Student: Which surface of the target, a four helix bundle protein, does this nanobody cover?

The target is: MRDYKKLEVWKKAHELNMFIKKNIAIQFPKEERFELTSQLTRASLSIPLNIVEGCGRFTDKDFAHFLDNALGSANEIDYCCLCALELKYISEDDYEKVNQSINEVRAMLISFLKFLRSGGTKP

The starting binder is: QLQLVESGGGLVQAGGSLRLSCTASGSTSPMGWFRQGPGKEREFVAYISPSGGSIYYADSVKGRFTISRDNAKNTLYLQMNSLKSEDTAVYYCAALPFYNPDDLVWGKGTRVTVSS

Predicted starting complex, target first:
């Protein structure tokens, strides 16, 4: 089984999850508790969890499937944070910080997926 | 334009070692190695992130191969130990350019032949 703690993409996804929960989601009004806040926090946890589950799989194809799920969660976070910015729940400064972190994680997932999925071509 | 040049391929006896190099003409990118054996599809061998902090190996080479990079020299390495006949292949360096992330850039390959 792969050790997820050795993957930089997991470390960055974990940091993003913690930043969102500690600094972003707490700023949302109570009316969003079961709406936008719930969606954001679930998606934020989902990235590192999908990486962890993928590390438990036996094939690179299965691993890539879970990384693809993690990428989808990163896109969901991106939209949730845009909504929070436009609804004035978070500042532009906080949005920029989380956006930079989302983009870093997303770029890592995309690059890793490209390599995992570029096998299997015949001459 | 990002260009990749592999070197270090050759003939080696089973159980032996070989080190491949790949020099990139451009900025730091995610990089990796692939190989294509006779009559087989190209397969993933190893990945390394731009910083070198994230490394991943195909199960078939884990514990025997080590990927590394020297960003000051724009050079990617693959140290291959405990070589088997099944490792016989053309080895390709690959990179994902920062400015065109939609597809990998490939080197021309370096041939590795493992004899018994």

Tutor: It covers the target's C-terminal helix and tail, around S111, F112, K114 and F115, and a neighbouring patch with R2, E8, D60 and F63. Numbering is sequential along each chain, with no antibody scheme. All structures and effects on binding here are computed, so they are plausible estimates rather than measurements.

Student: In the first round, does G32I+G53N+A95M+D102Y make a better, worse or equivalent binder?

Tutor: A far worse one, by prediction, with no reliable placement on the target. Binder G32 and A95 lie at the edge of target F115, and binder G53 near target E8, so larger side chains may crowd them. Binder D102, which had a backbone hydrogen bond to target K114, changes too.

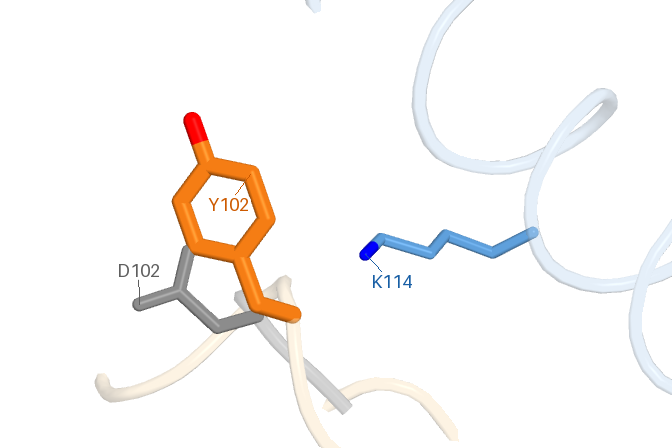
D102Y laid onto the earlier pose, with the old side chain gray, the new one orange and target K114 blue. In every panel, a dashed line is a polar contact in that particular model; the text follows the consensus of the predictions, so the two can differ.

Student: After Y47I+S51E+Y56F, how well does it bind?

Tutor: Probably far less well; no convincing complex is predicted. The old side chains made hydrogen bonds: binder Y47 to target S111, binder S51 to target E8, and binder Y56 to target R2 and D60. All those hydroxyls go, and the new glutamate may repel target E8.

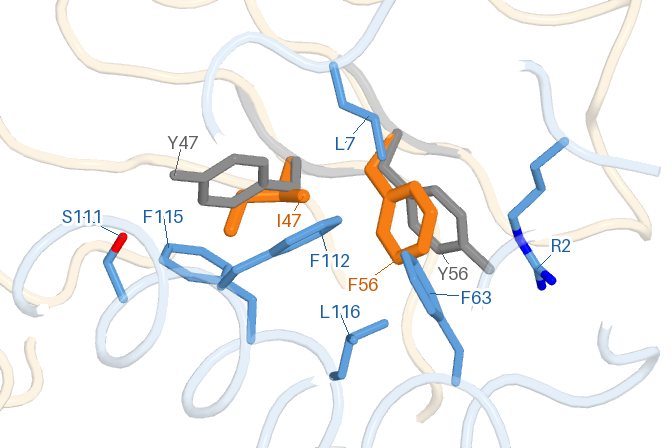
Y56F and Y47I laid onto the earlier pose, with target R2, F63, S111, F112 and F115.

Student: Does S49F+Y56N+D102N retain, exceed or fall short of the starting binding?

Tutor: It is predicted to fall far short, and its position is uncertain. Binder Y56 rested against target R2, F63, F112 and L116, a space asparagine probably cannot fill. Added bulk near target E8 or lost charge near target K114 could also matter.

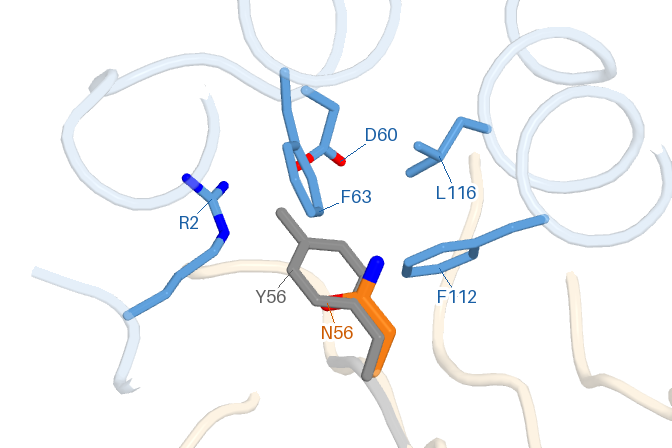
Y56N laid onto the earlier pose, among target R2, D60, F63, F112 and L116.

Student: True or false: P30A+S54N changes binding very little.

Tutor: True, as modelled. In CDR1, binder A30 touches target F115, where proline touched target S111. In CDR2, binder N54 bonds to the backbone of target E8 just as serine did. The start remains the best design so far.

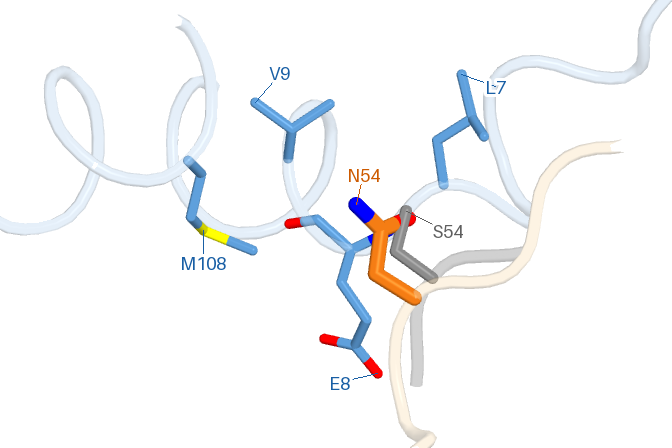
S54N beside target L7, E8, V9 and M108.

Student: Tell me plainly whether P30A+Y56W+D103E helps or harms.

Tutor: It helps predicted binding, and becomes the best design so far. Binder W56 keeps the hydrogen bond to target D60 and the packing against target R2, F63 and F112. It reaches target C55, while giving up target L116 and the bond to target R2. The larger ring may fill this patch better, though binder A30 and E103, the latter just grazing target K114, arrive with it.

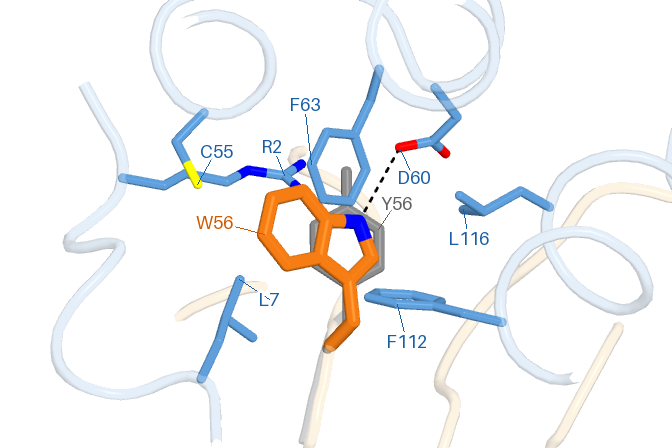
Y56W among target R2, C55, D60, F63 and F112.

Student: If M31L+Y47F+G53Y were added, would the binder lose its grip?

Tutor: Yes, its grip is expected to loosen greatly, leaving no dependable pose. Binder Y47 lay against target F112 and F115, and phenylalanine keeps the ring but drops the hydroxyl. That loss may matter, as may a bulky tyrosine near target E8.

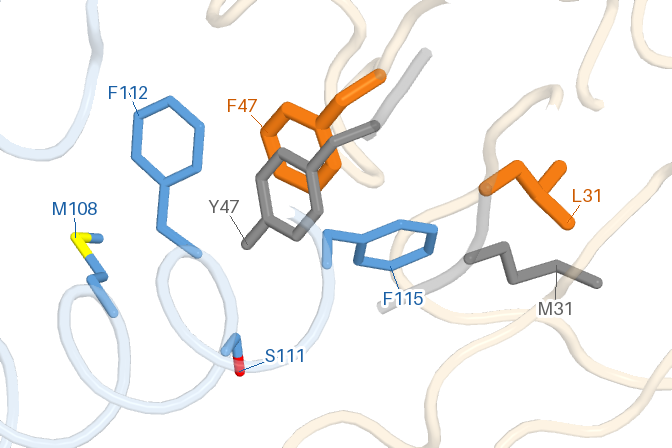
Y47F and M31L near target M108, S111, F112 and F115.

Student: Is M31D+Y47R+S51D better, worse or equivalent?

Tutor: Far worse in the prediction, which finds no trustworthy fit. Two charges arrive near the greasy ring of target F115, and an acid replaces the serine that bonded to target E8. Both look like chemical mismatches.

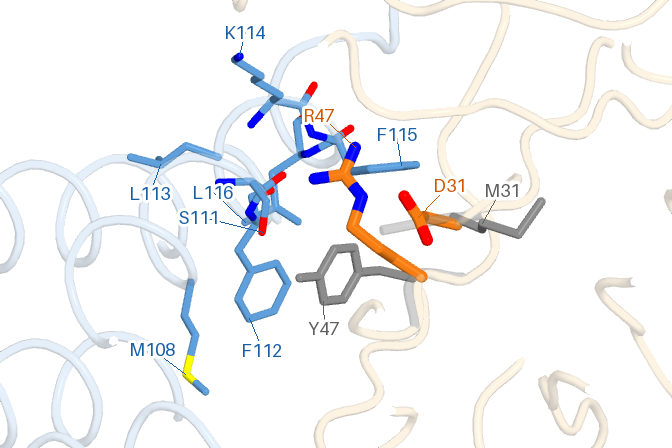
Y47R and M31D laid onto the earlier pose, near target S111, F112 and F115.

Student: How well does it bind after S51H+G53H+W56I?

Tutor: Probably far less well, as the modelled complex is unreliable. Isoleucine lacks the broad ring of binder W56 and cannot supply its hydrogen bond to target D60. The histidines may also crowd target E8.

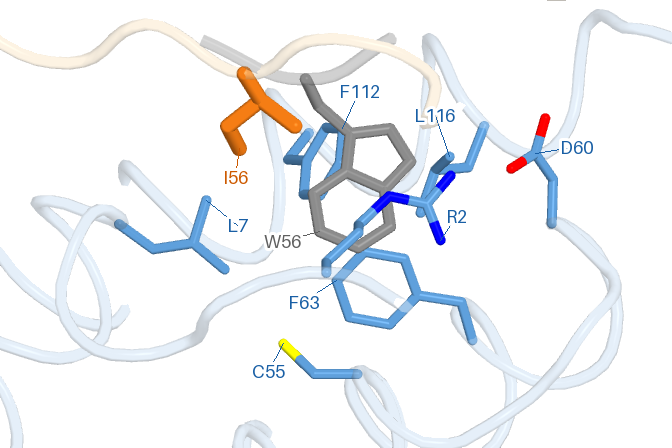
W56I among target R2, C55, D60, F63 and F112.

Student: Does S29D+I55T+W56Y+L96I match, exceed or fall short of the best design so far?

Tutor: Its predicted binding falls short. Binder Y56 recovers its original contacts but loses target C55. In CDR3, binder I96 still touches target S111 and F115, but no longer target K114. Either loss could contribute, while binder D29 and T55 only skim the target.

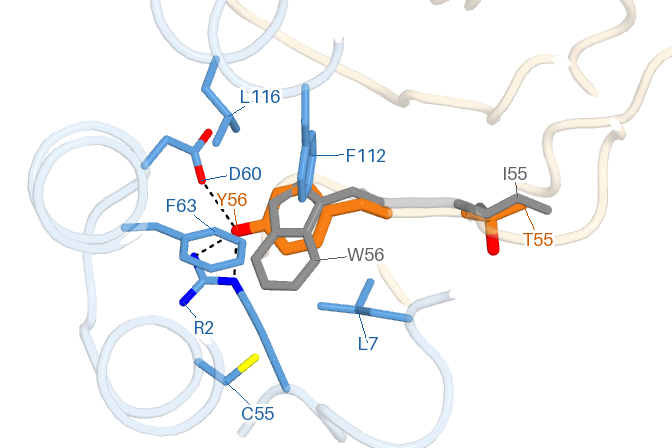
W56Y and I55T with target R2, L7, C55, D60 and F63.

Student: True or false: S54N+L96Q makes little difference.

Tutor: False; predicted binding improves greatly, and both mutations carry forward. Binder Q96 hydrogen-bonds to target S111, which leucine could only lean on. Binder N54 keeps the bonds to the backbone of target E8 and V9 and adds packing against both and target F112. Nearby, binder G53 gains a backbone bond to target E8. S54N changed little in its earlier pairing, so the gain may depend on glutamine or on the new surroundings.

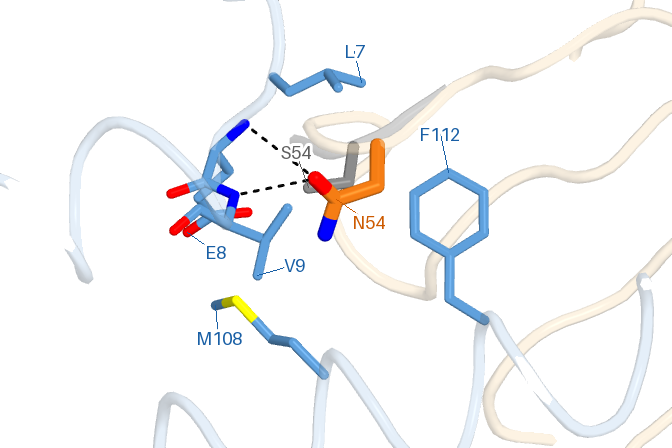
S54N beside target E8, V9 and F112.

Student: Does G53T+Q96Y+P101E help or harm?

Tutor: It harms predicted binding severely, with no credible docking. Threonine may disturb the backbone bond between binder G53 and target E8, and tyrosine may be too large to copy glutamine's bond to target S111. Losing proline could also loosen CDR3.

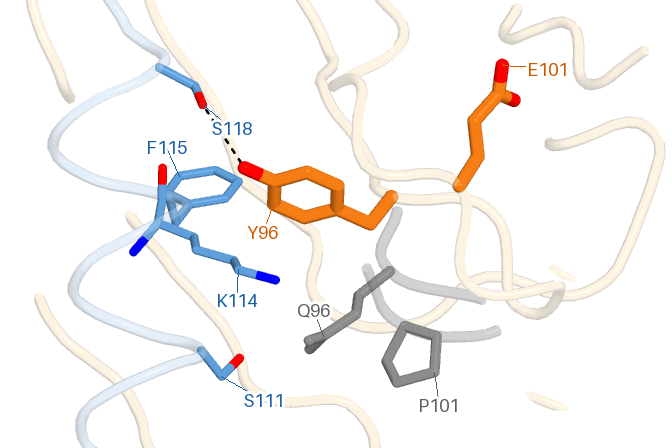
Q96Y and P101E near target S111, K114, F115 and S118.

Student: Would S29G+P50S+Q96N+F98L loosen its grip?

Tutor: No, the computed grip tightens, making this the best design so far. The shorter binder N96 keeps the bond to target S111 but leaves target F115. Binder P101 now settles against target A107, I110 and S111, though binder D102 loses its bond to target K114. The other mutated positions make no lasting contact, so any contribution from them is presumably indirect.

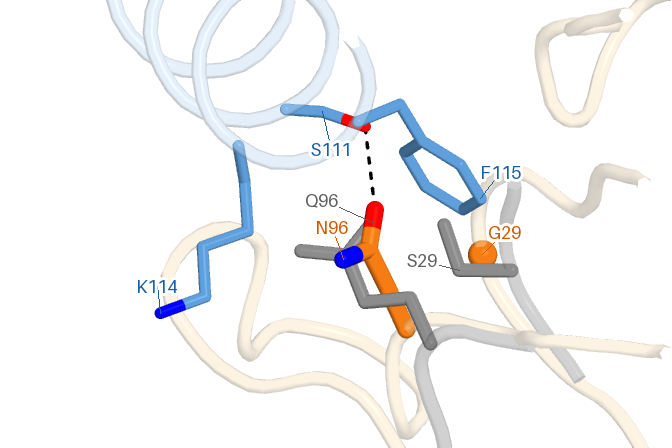
Q96N and S29G with target S111, K114 and F115.

Student: Evaluate G53D+N54Y: better, worse or equivalent?

Tutor: Far worse, as predicted. Binder D53 loses glycine's backbone bond and puts a negative charge beside target E8. Binder Y54 touches target L7 and F112 but abandons the backbone of target E8 and V9. Greasy contact apparently cannot make up for these polar penalties.

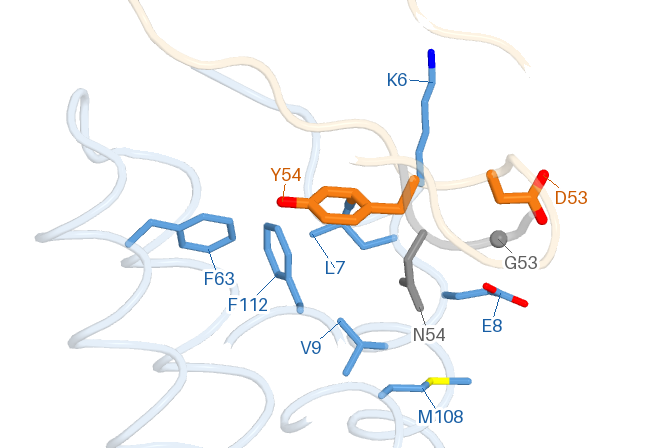
N54Y and G53D near target L7, E8, V9 and F112.

Student: After I55T+W56Y+N96I+Y99L, how well does it bind?

Tutor: Far less well, the prediction suggests. Binder I96 swaps the hydrogen bond to target S111 for packing, and binder Y56 loses target C55 and the bond to target D60. Binder S51, G53 and N54 also lose bonds to target E8 or V9, hinting that CDR2 shifts.

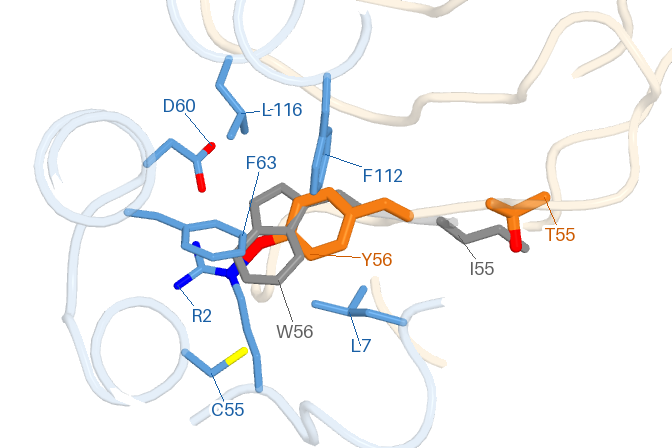
W56Y and I55T among target R2, L7, C55, D60 and F112.

Student: Does N54S+I55T+W56Y+Y99L retain, exceed or fall short of the current binding?

Tutor: It falls short in the model. Binder S54 holds target E8 but not V9, binder G53 loses its backbone bond, and binder Y56 again misses target C55. The drop is smaller than in the previous round, perhaps because binder N96 stays.

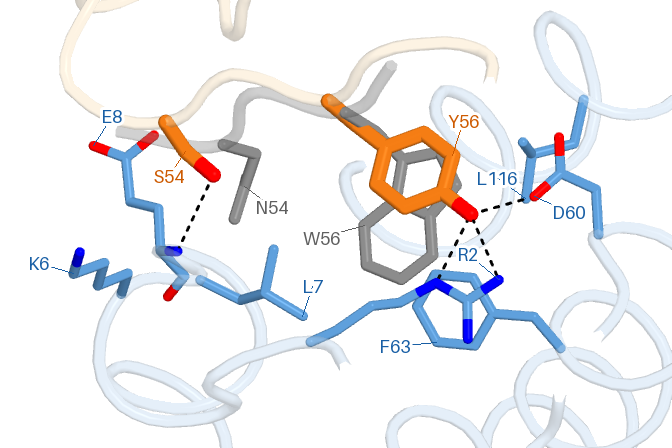
W56Y and N54S with target R2, E8, D60 and F63.

Student: True or false: G32F+Y47W barely changes binding.

Tutor: False; predicted binding deteriorates sharply, and no clear arrangement emerges. Binder Y47 already meets target F112 and F115, and binder G32 sits close to the latter. There is probably no room for both enlargements.

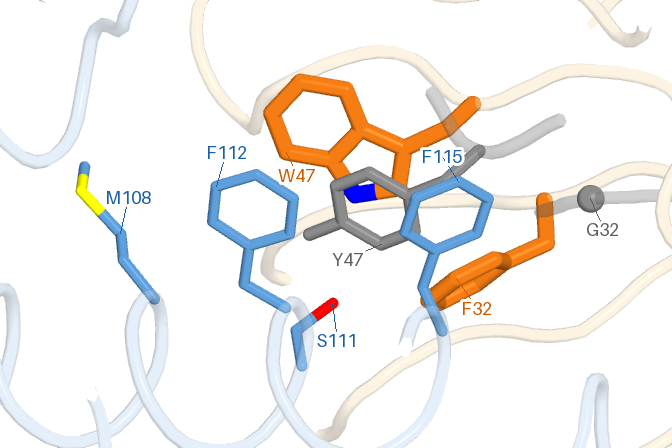
Y47W and G32F beside target M108, S111, F112 and F115.

Student: Plainly, does W56Y+N96S+D102I+L104Y help or harm?

Tutor: It does great harm to expected binding, leaving the pose in doubt. Besides removing the tryptophan, it alters binder N96, D102 and L104, which together met target I110, S111, K114 and F115. The contacts cannot single out a cause.

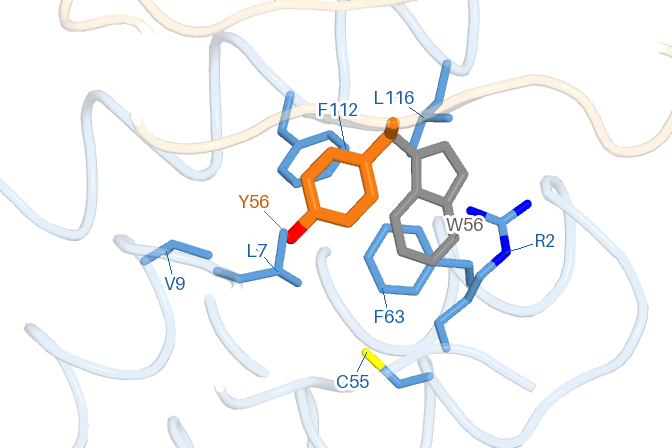
W56Y laid onto the earlier pose, among target R2, C55, F63 and F112.

Student: Which design is best overall?

Tutor: The one from round twelve, predicted to bind far better than the start. It carries S29G+P30A+P50S+S54N+Y56W+L96N+F98L+D103E.

Its sequence is: QLQLVESGGGLVQAGGSLRLSCTASGSTGAMGWFRQGPGKEREFVAYISSSGGNIWYADSVKGRFTISRDNAKNTLYLQMNSLKSEDTAVYYCAANPLYNPDELVWGKGTRVTVSS

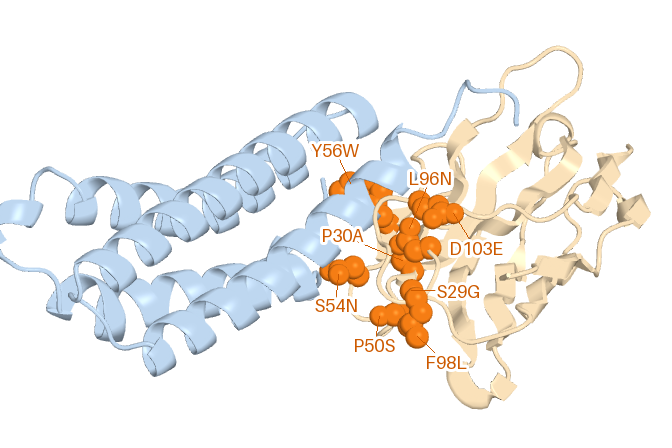
The whole final complex, with the target pale blue, the binder pale orange and side chains that differ from the start as orange spheres.

Student: So what does this target want from a binder?

Tutor: The predictions favor aromatic packing bordered by compact polar groups. Tryptophan at binder position 56 covers target C55, F63 and F112 while bonding to target D60. Binder F34, F44, Y47 and L104 surround target F115, and binder P101 lies along the same helix. Binder S51, G53 and N54 supply hydrogen bonds around target E8 and V9, and an amide at binder position 96 suits target S111.

They disfavor acids near target E8, bulk at binder positions 32 and 53, replacing binder Y47, and shrinking binder W56. Since every round combines mutations, each of these single-position preferences remains an inference.